The surface covered on Cmr5, a CRISPR type III-B protein from Dethiosulfovibrio, is largely helical. Charged side chains line its middle, with a hydrophobic patch to one side and a glycine-rich loop to the other. The binder is an antibody Fv, numbered sequentially along each chain. All structures and outcomes here are computed predictions, and none comes from an experiment.

Target sequence: MTVTREQCFAQRAFKAVSDRIDGFGGSDRDKKLKEYKSFVRSFPALIQSCGLAQALAFAISKNHGDVVEDLMATLDHQGNSQDFQESVRTCQLRDYMRKSREAMDAAGWVKRYADGLIEDKE

Starting Fv: VH: EVQLVESGGGLVQPGGSLRLSCAASGYILSKYETHWVRQAPGKGLEWIGGIVLKFEIKIFSPKFKGRFTISADTSKNTAYLQMNSLRAEDTAVYYCARKDLQELSVYWGQGTLVTVSS VL: DIQMTQSPSSLSASVGDRVTITCRASSSHYRNYFHWYQQKPGKAPKLLIYSDSYLQSGVPSRFSGSRSGTDFTLTISSLQPEDFATYYCQQLASPYTFGQGTKVEIK

Modelled complex:
């Protein structure tokens, strides 16, 4: 049975975001949820405007390695964040453009589930 | 006040089918995850599956996929567990639970007993 | 799938004792966060500890959770009469699974 790429992204993004939300805890949980949702909401547009390599570096610099990990889970990328970032920095232009388009689509699904699963408190 | 009430349990013969209901009150069912968990007499908790109505997503323990299905009727604010091809080892108290991802709270019903016996 | 091994299956202890219960994950592919539940006879489970180590609202501070590698530990520092119950761990990564439980009984 064959599923579409969009169905695969949807299934993997739902799992990644659900597992992320389950993992936030402590007295700052609401703040962590809000910060995650806020960054995830802007991330697809960041990829589109700055390119994937810069978007990944920016995410790490803002302590959003969690968003990078959830993107990787949605893409079903094998390996760690460092390997993913290196593959993006070193691939040929054709592959970079394809990876950027796929990442933007996958980030869109992460955004959709974060919007739906995390309530705004005001 | 948040309440979940399971119903539809009872005695059923092996090979039979049964549908359990989880009537929710005090909240809108479609805003939360609804999960089914069972507990055989004297045994531990076993997660069956859940439904996230907002996204029309169902997740299942691999053990139950194919024999059990989860559905809901938003107009009745009720979730359902359909159990088919029942066996003696399916004898258990069946709970529904509301999982709130925002607060990491879990509200449980009181459970309904299903007995599968000749 | 991640298998959960909870130990011990049962224990006998006296009021005031320190009690330790362990869950071990078979592997850590996911973010391996765990809940801990308390269940008394005839009652639904009650969430005690979420995300490895955080106390749920209203849970006494004698309960604590910790993690070391693949071992997740629930500790009751000074057992009280109301703590005699069965305790379950649950992994947070879907599919969600429970440990087999630990029954804490009066010695």

At the start, heavy-chain CDR-H2 covers target F14, Y113 and L117, while heavy-chain K99 pairs with target D22. Light-chain CDR-L1 reaches target R20 and D70, and CDR-L2 lies over target G25 and G26.

## Variant 1: CDR-L1

Light-chain Y33->W is predicted to weaken binding. The tyrosine rests against target G23, whereas the tryptophan variant cannot be placed reliably on the target. The larger ring may not fit so close to the target backbone. The starting design remains the current lead.

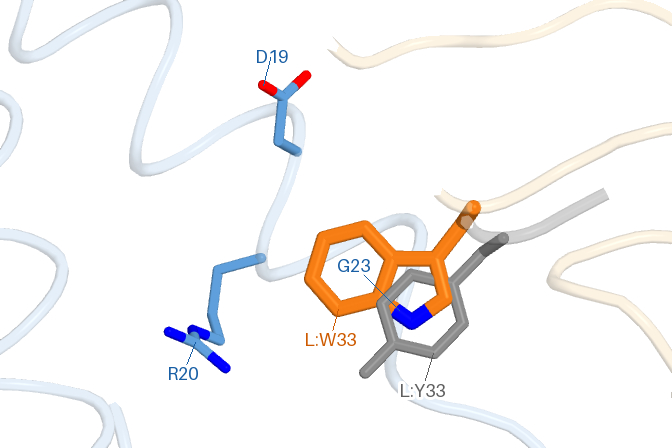
Light-chain Y33->W beside target D19, R20 and G23, with the old side chain gray, the new one orange and target residues blue. These views use one predicted model apiece and draw its polar contacts as dashes; a bond that most other predictions lack is treated as absent in the text.

## Variant 2: CDR-L3

With light-chain P95->G, predicted affinity is higher. Proline has no steady contact and glycine only grazes target K15, so the benefit is probably indirect, perhaps from a more flexible loop. Heavy-chain E33 gains a hydrogen bond to target S18, and heavy-chain F55 and L104 settle against target F14 and D22, although some other CDR-H3 contacts are lost. This variant becomes the current lead.

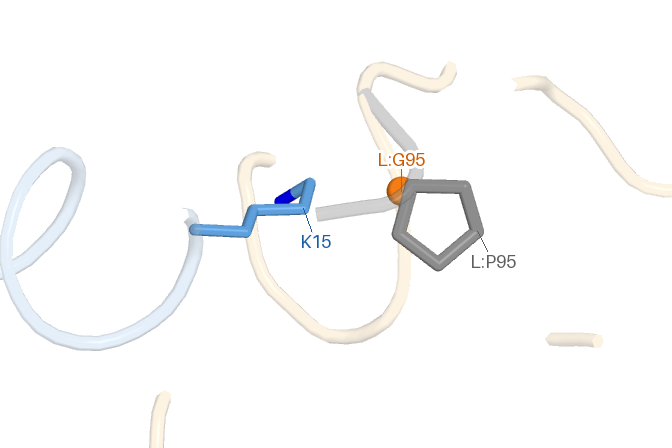
Light-chain P95->G near target K15, with the old binder laid onto the new pose.

## Variant 3: CDR-H3 and CDR-L3

Heavy-chain K99->R + light-chain L92->D + light-chain A93->G is expected to hurt. The Fv adopts a different pose. The lysine's hydrogen bond to target S18 and salt bridge to D22 give way to an arginine near the like charge of target K31. Light-chain position 92 loses its backbone hydrogen bond to target K15, while the new glycine bonds to target K32. No single mutation can be blamed, and none is kept.

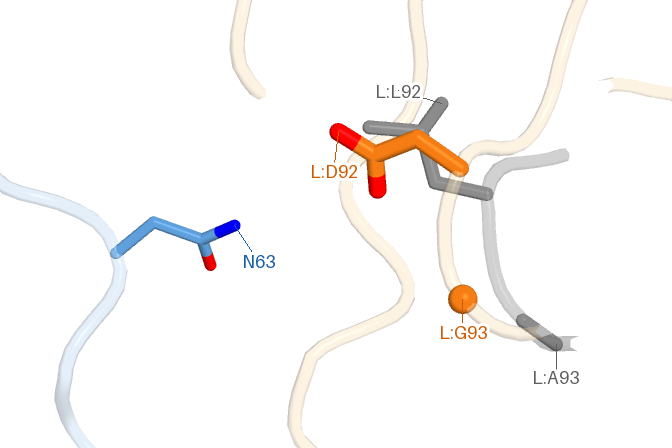
Light-chain L92->D + A93->G with target N63, the old binder laid onto the new pose.

## Variant 4: CDR-L1 and CDR-L2

Light-chain Y30->R + Y33->I + S51->G leaves predicted affinity about the same. Arginine forms a salt bridge with target E69 but gives up the tyrosine's contacts with target A73, G79 and N80. Isoleucine loses target R20, and glycine loses the serine's hydrogen bond to target G23. Gains and losses may cancel, and the current lead stands.

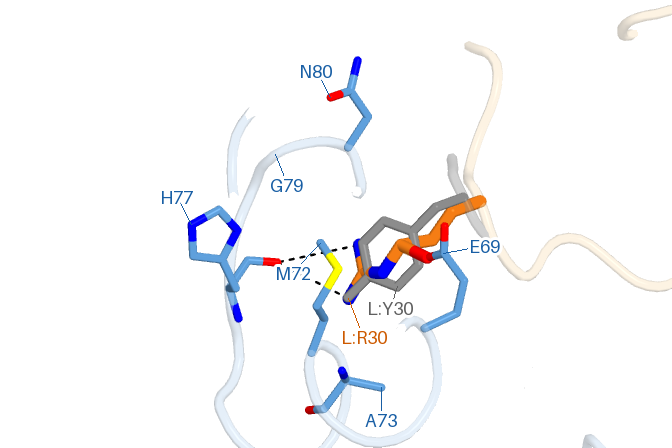
Light-chain Y30->R among target E69, M72, A73, H77, G79 and N80.

## Variant 5: CDR-L3

The light-chain L92->Y variant is expected to be a weaker binder. The ring lies against target D19 and D22, but the backbone hydrogen bond to target K15 disappears, as does the bond from heavy-chain Q102 to target E119. The added packing apparently does not repay these losses, so leucine stays.

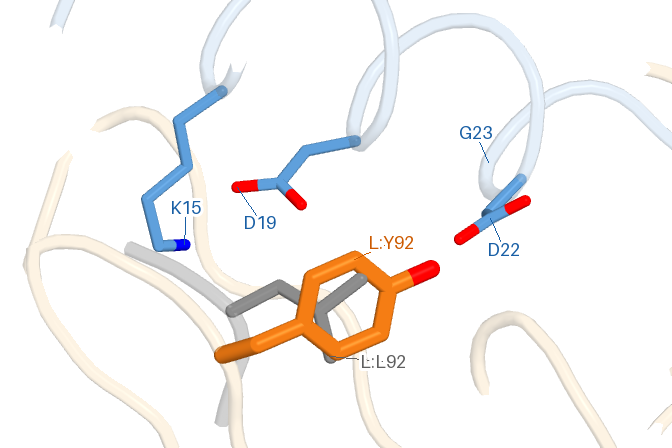
Light-chain L92->Y beside target K15, D19, D22 and G23.

## Variant 6: CDR-L2

Predicted affinity is far lower with light-chain Y54->R. Tyrosine covers target G25 and G26, and without it no dependable binding pose emerges. Glycines expose their backbone, which probably suits a flat ring better than a flexible, charged chain. The tyrosine is retained.

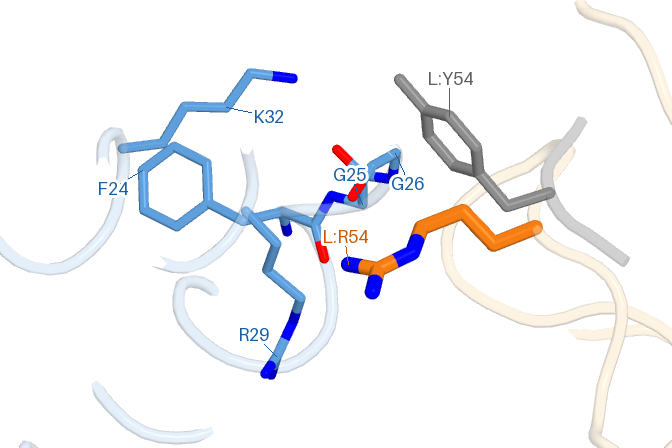
Light-chain Y54->R near target F24, G25, G26, R29 and K32, with the variant laid onto the earlier design's pose.

## Variant 7: CDR-L1

Light-chain H35->T is expected to hurt. Histidine only brushes target D22, and threonine makes no lasting contact. Farther away, heavy-chain E33 loses target F14 and S18, and heavy-chain I57 loses target A10. The histidine, which is kept, may help position the antibody's domains against each other.

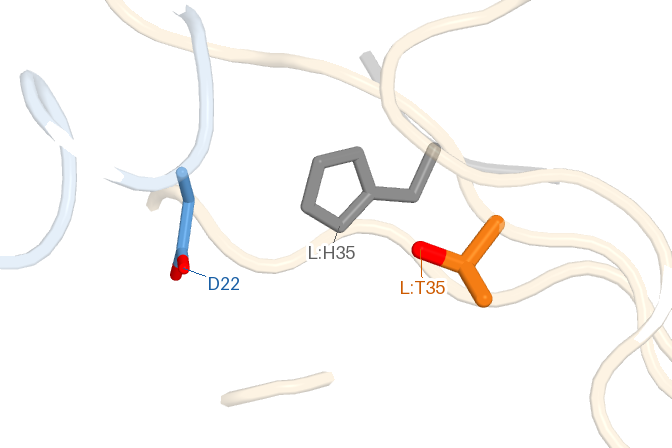
Light-chain H35->T near target D22.

## Variant 8: CDR-L1 and CDR-L3

Light-chain R31->W + S94->E + G95->Q is predicted to weaken binding greatly, and the variant finds no reliable pose. In the current lead, the arginine forms a salt bridge with target D70 and a hydrogen bond to the backbone of target A16, while the serine and glycine just reach target K15. Losing the arginine is a plausible cause, though its effect is not isolated. The set is dropped.

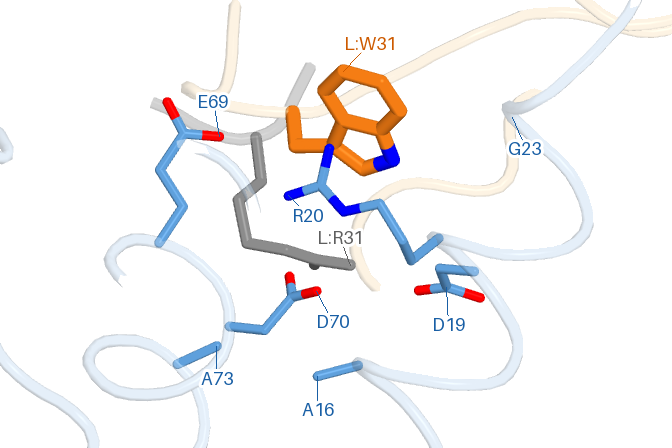
Light-chain R31->W among target A16, D19, R20, E69 and D70.

## Variant 9: CDR-L1

With light-chain H35->Q, predicted affinity is lower. The faint contact with target D22 vanishes, heavy-chain E33 and I57 again lose target S18 and A10, and light-chain Y96 leaves target K15. Similar losses with threonine and glutamine suggest that polarity alone cannot replace the histidine ring. The current lead is unchanged.

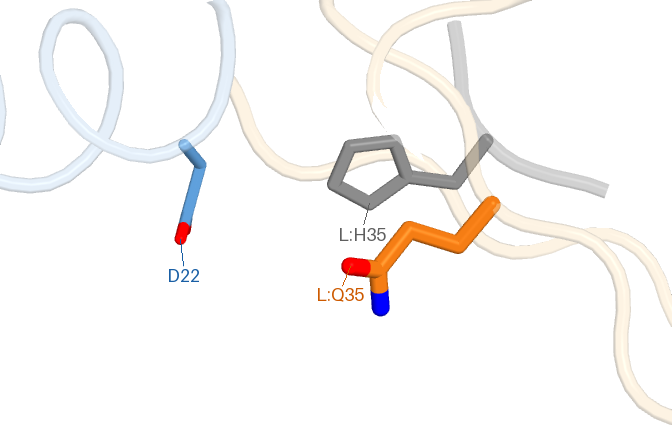
Light-chain H35->Q near target D22.

## Variant 10: CDR-L3

Light-chain G95->M is expected to give a weaker binder. Methionine skims target K15 just as glycine does, while light-chain Y96 loses its packing there and heavy-chain L101 parts from target L117. Glycine stays, and its advantage over both proline and methionine suggests that the loop needs freedom or room here.

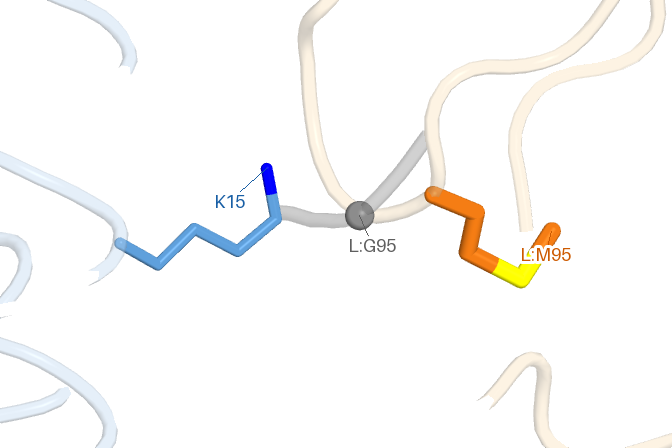
Light-chain G95->M near target K15.

## Variant 11: CDR-H2

Heavy-chain V52->T is predicted to weaken binding. Both side chains sit against target F14, and CDR-H3 even gains contacts, so the contacts do not explain the result. One possibility is that threonine's hydroxyl is poorly satisfied beside a nonpolar ring. The mutation is not kept.

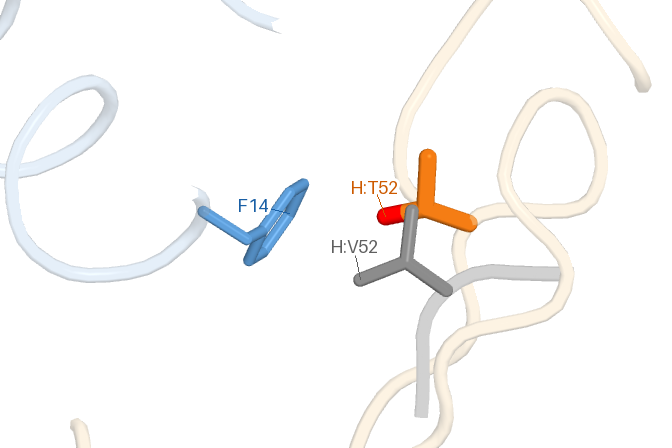
Heavy-chain V52->T beside target F14.

## Variant 12: CDR-L1

Light-chain Y33->F is expected to help. Removing the hydroxyl costs a hydrogen bond to target R20, but the ring still covers R20 and G23 and now meets target D19 too. An exposed hydrogen bond competes with water and may be worth less than a closer fit. This variant becomes the current lead.

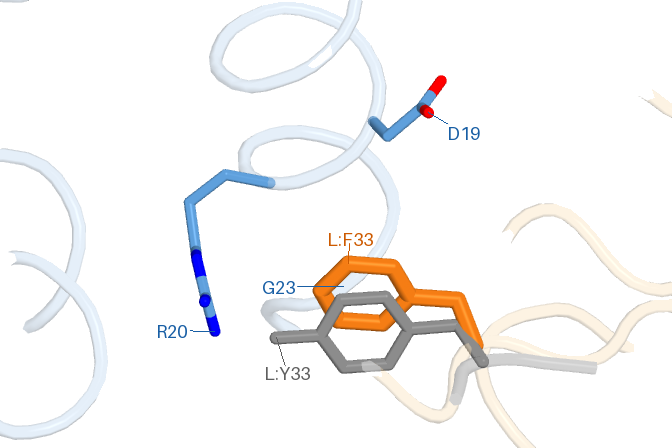
Light-chain Y33->F beside target D19, R20 and G23.

## Variant 13: CDR-H3, CDR-L1 and CDR-L3

For heavy-chain L101->V + light-chain F33->Y + light-chain L92->I, predicted affinity is lower. The shorter valine keeps target I21 but no longer reaches L117. Tyrosine regains its hydrogen bond to target R20 while losing packing on D19 and R20, and isoleucine keeps the leucine's contacts. Undoing the previous mutation probably contributes, but the shares are unknown. None is carried forward.

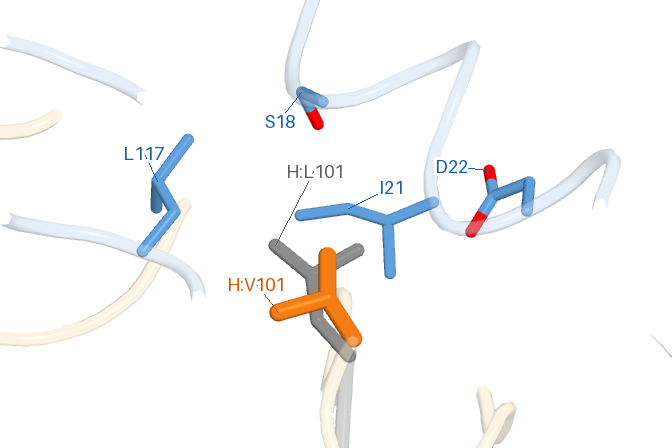
Heavy-chain L101->V among target S18, I21, D22 and L117.

## Variant 14: CDR-H3

Heavy-chain L101->H is predicted to strengthen binding. Histidine gives up target L117 but preserves the packing on I21 and the backbone hydrogen bond to R29, and it adds hydrogen bonds to target S18 and D22. A polar ring seems well suited to this border between hydrophobic and polar surface. The mutation joins the current lead.

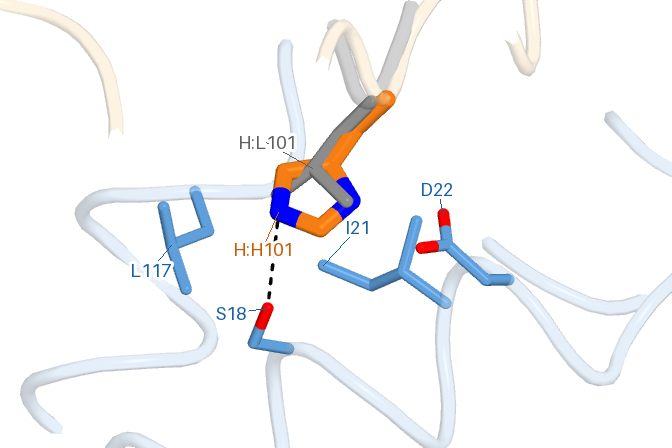
Heavy-chain L101->H among target S18, I21, D22 and L117.

## Variant 15: CDR-H2 and CDR-H3

Heavy-chain V52->F + L104->V + V106->Y is expected to give a stronger binder. Phenylalanine extends the contact on target F14 to L117. The new valine keeps target D22 but releases R29, and tyrosine hydrogen-bonds to D22 from a position that had no steady contact. Heavy-chain H101 trades target S18 for L117, while heavy-chain K99 gains a bond to the backbone of S18. The mutations are kept together, and none can be credited alone.

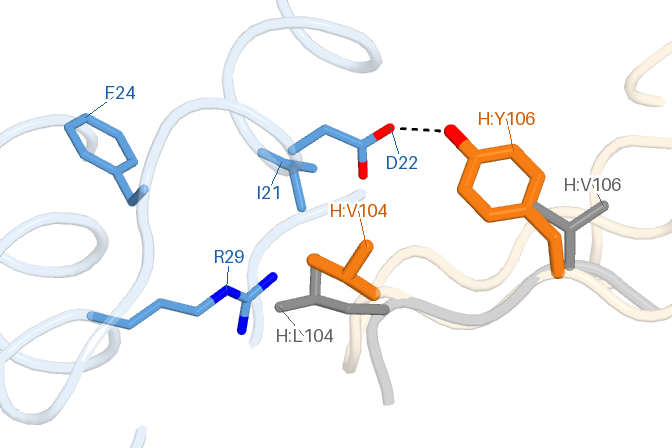
Heavy-chain L104->V + V106->Y near target I21, D22, F24 and R29.

## What the predictions favor

The best design overall carries heavy-chain V52->F + L101->H + L104->V + V106->Y and light-chain Y33->F + P95->G. Its predicted affinity is far higher than that of the starting Fv, and its interface is modelled with confidence.

Final Fv: VH: EVQLVESGGGLVQPGGSLRLSCAASGYILSKYETHWVRQAPGKGLEWIGGIFLKFEIKIFSPKFKGRFTISADTSKNTAYLQMNSLRAEDTAVYYCARKDHQEVSYYWGQGTLVTVSS VL: DIQMTQSPSSLSASVGDRVTITCRASSSHYRNFFHWYQQKPGKAPKLLIYSDSYLQSGVPSRFSGSRSGTDFTLTISSLQPEDFATYYCQQLASGYTFGQGTKVEIK

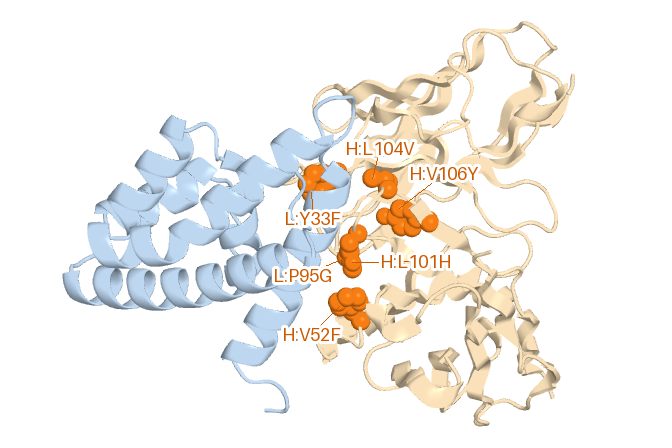
The whole final complex, with the target pale blue, the binder pale orange and side chains that differ from the start as orange spheres.

The predictions favor nonpolar side chains at heavy-chain 52, 55 and 57, covering the patch around target F14 and L117. Target S18 and D22 take polar partners, supplied by heavy-chain E33, K99 and Y106, with histidine preferred next to them at heavy-chain 101. Light-chain R31 pairs with target D19 and D70, beside light-chain Y30 on target E69 and M72. Flat rings suit the glycine-rich stretch: phenylalanine at light-chain 33 and tyrosine at light-chain 54. Light-chain H35 and G95 are favored despite little direct contact, probably as structural support.

The changes to avoid, by the same predictions, are tryptophan at light-chain 33, arginine at light-chain 54, tyrosine at light-chain 92, proline or methionine at light-chain 95, threonine or glutamine at light-chain 35, and threonine at heavy-chain 52. Replacing heavy-chain K99 or light-chain R31 also looks risky, although each is changed only alongside other mutations.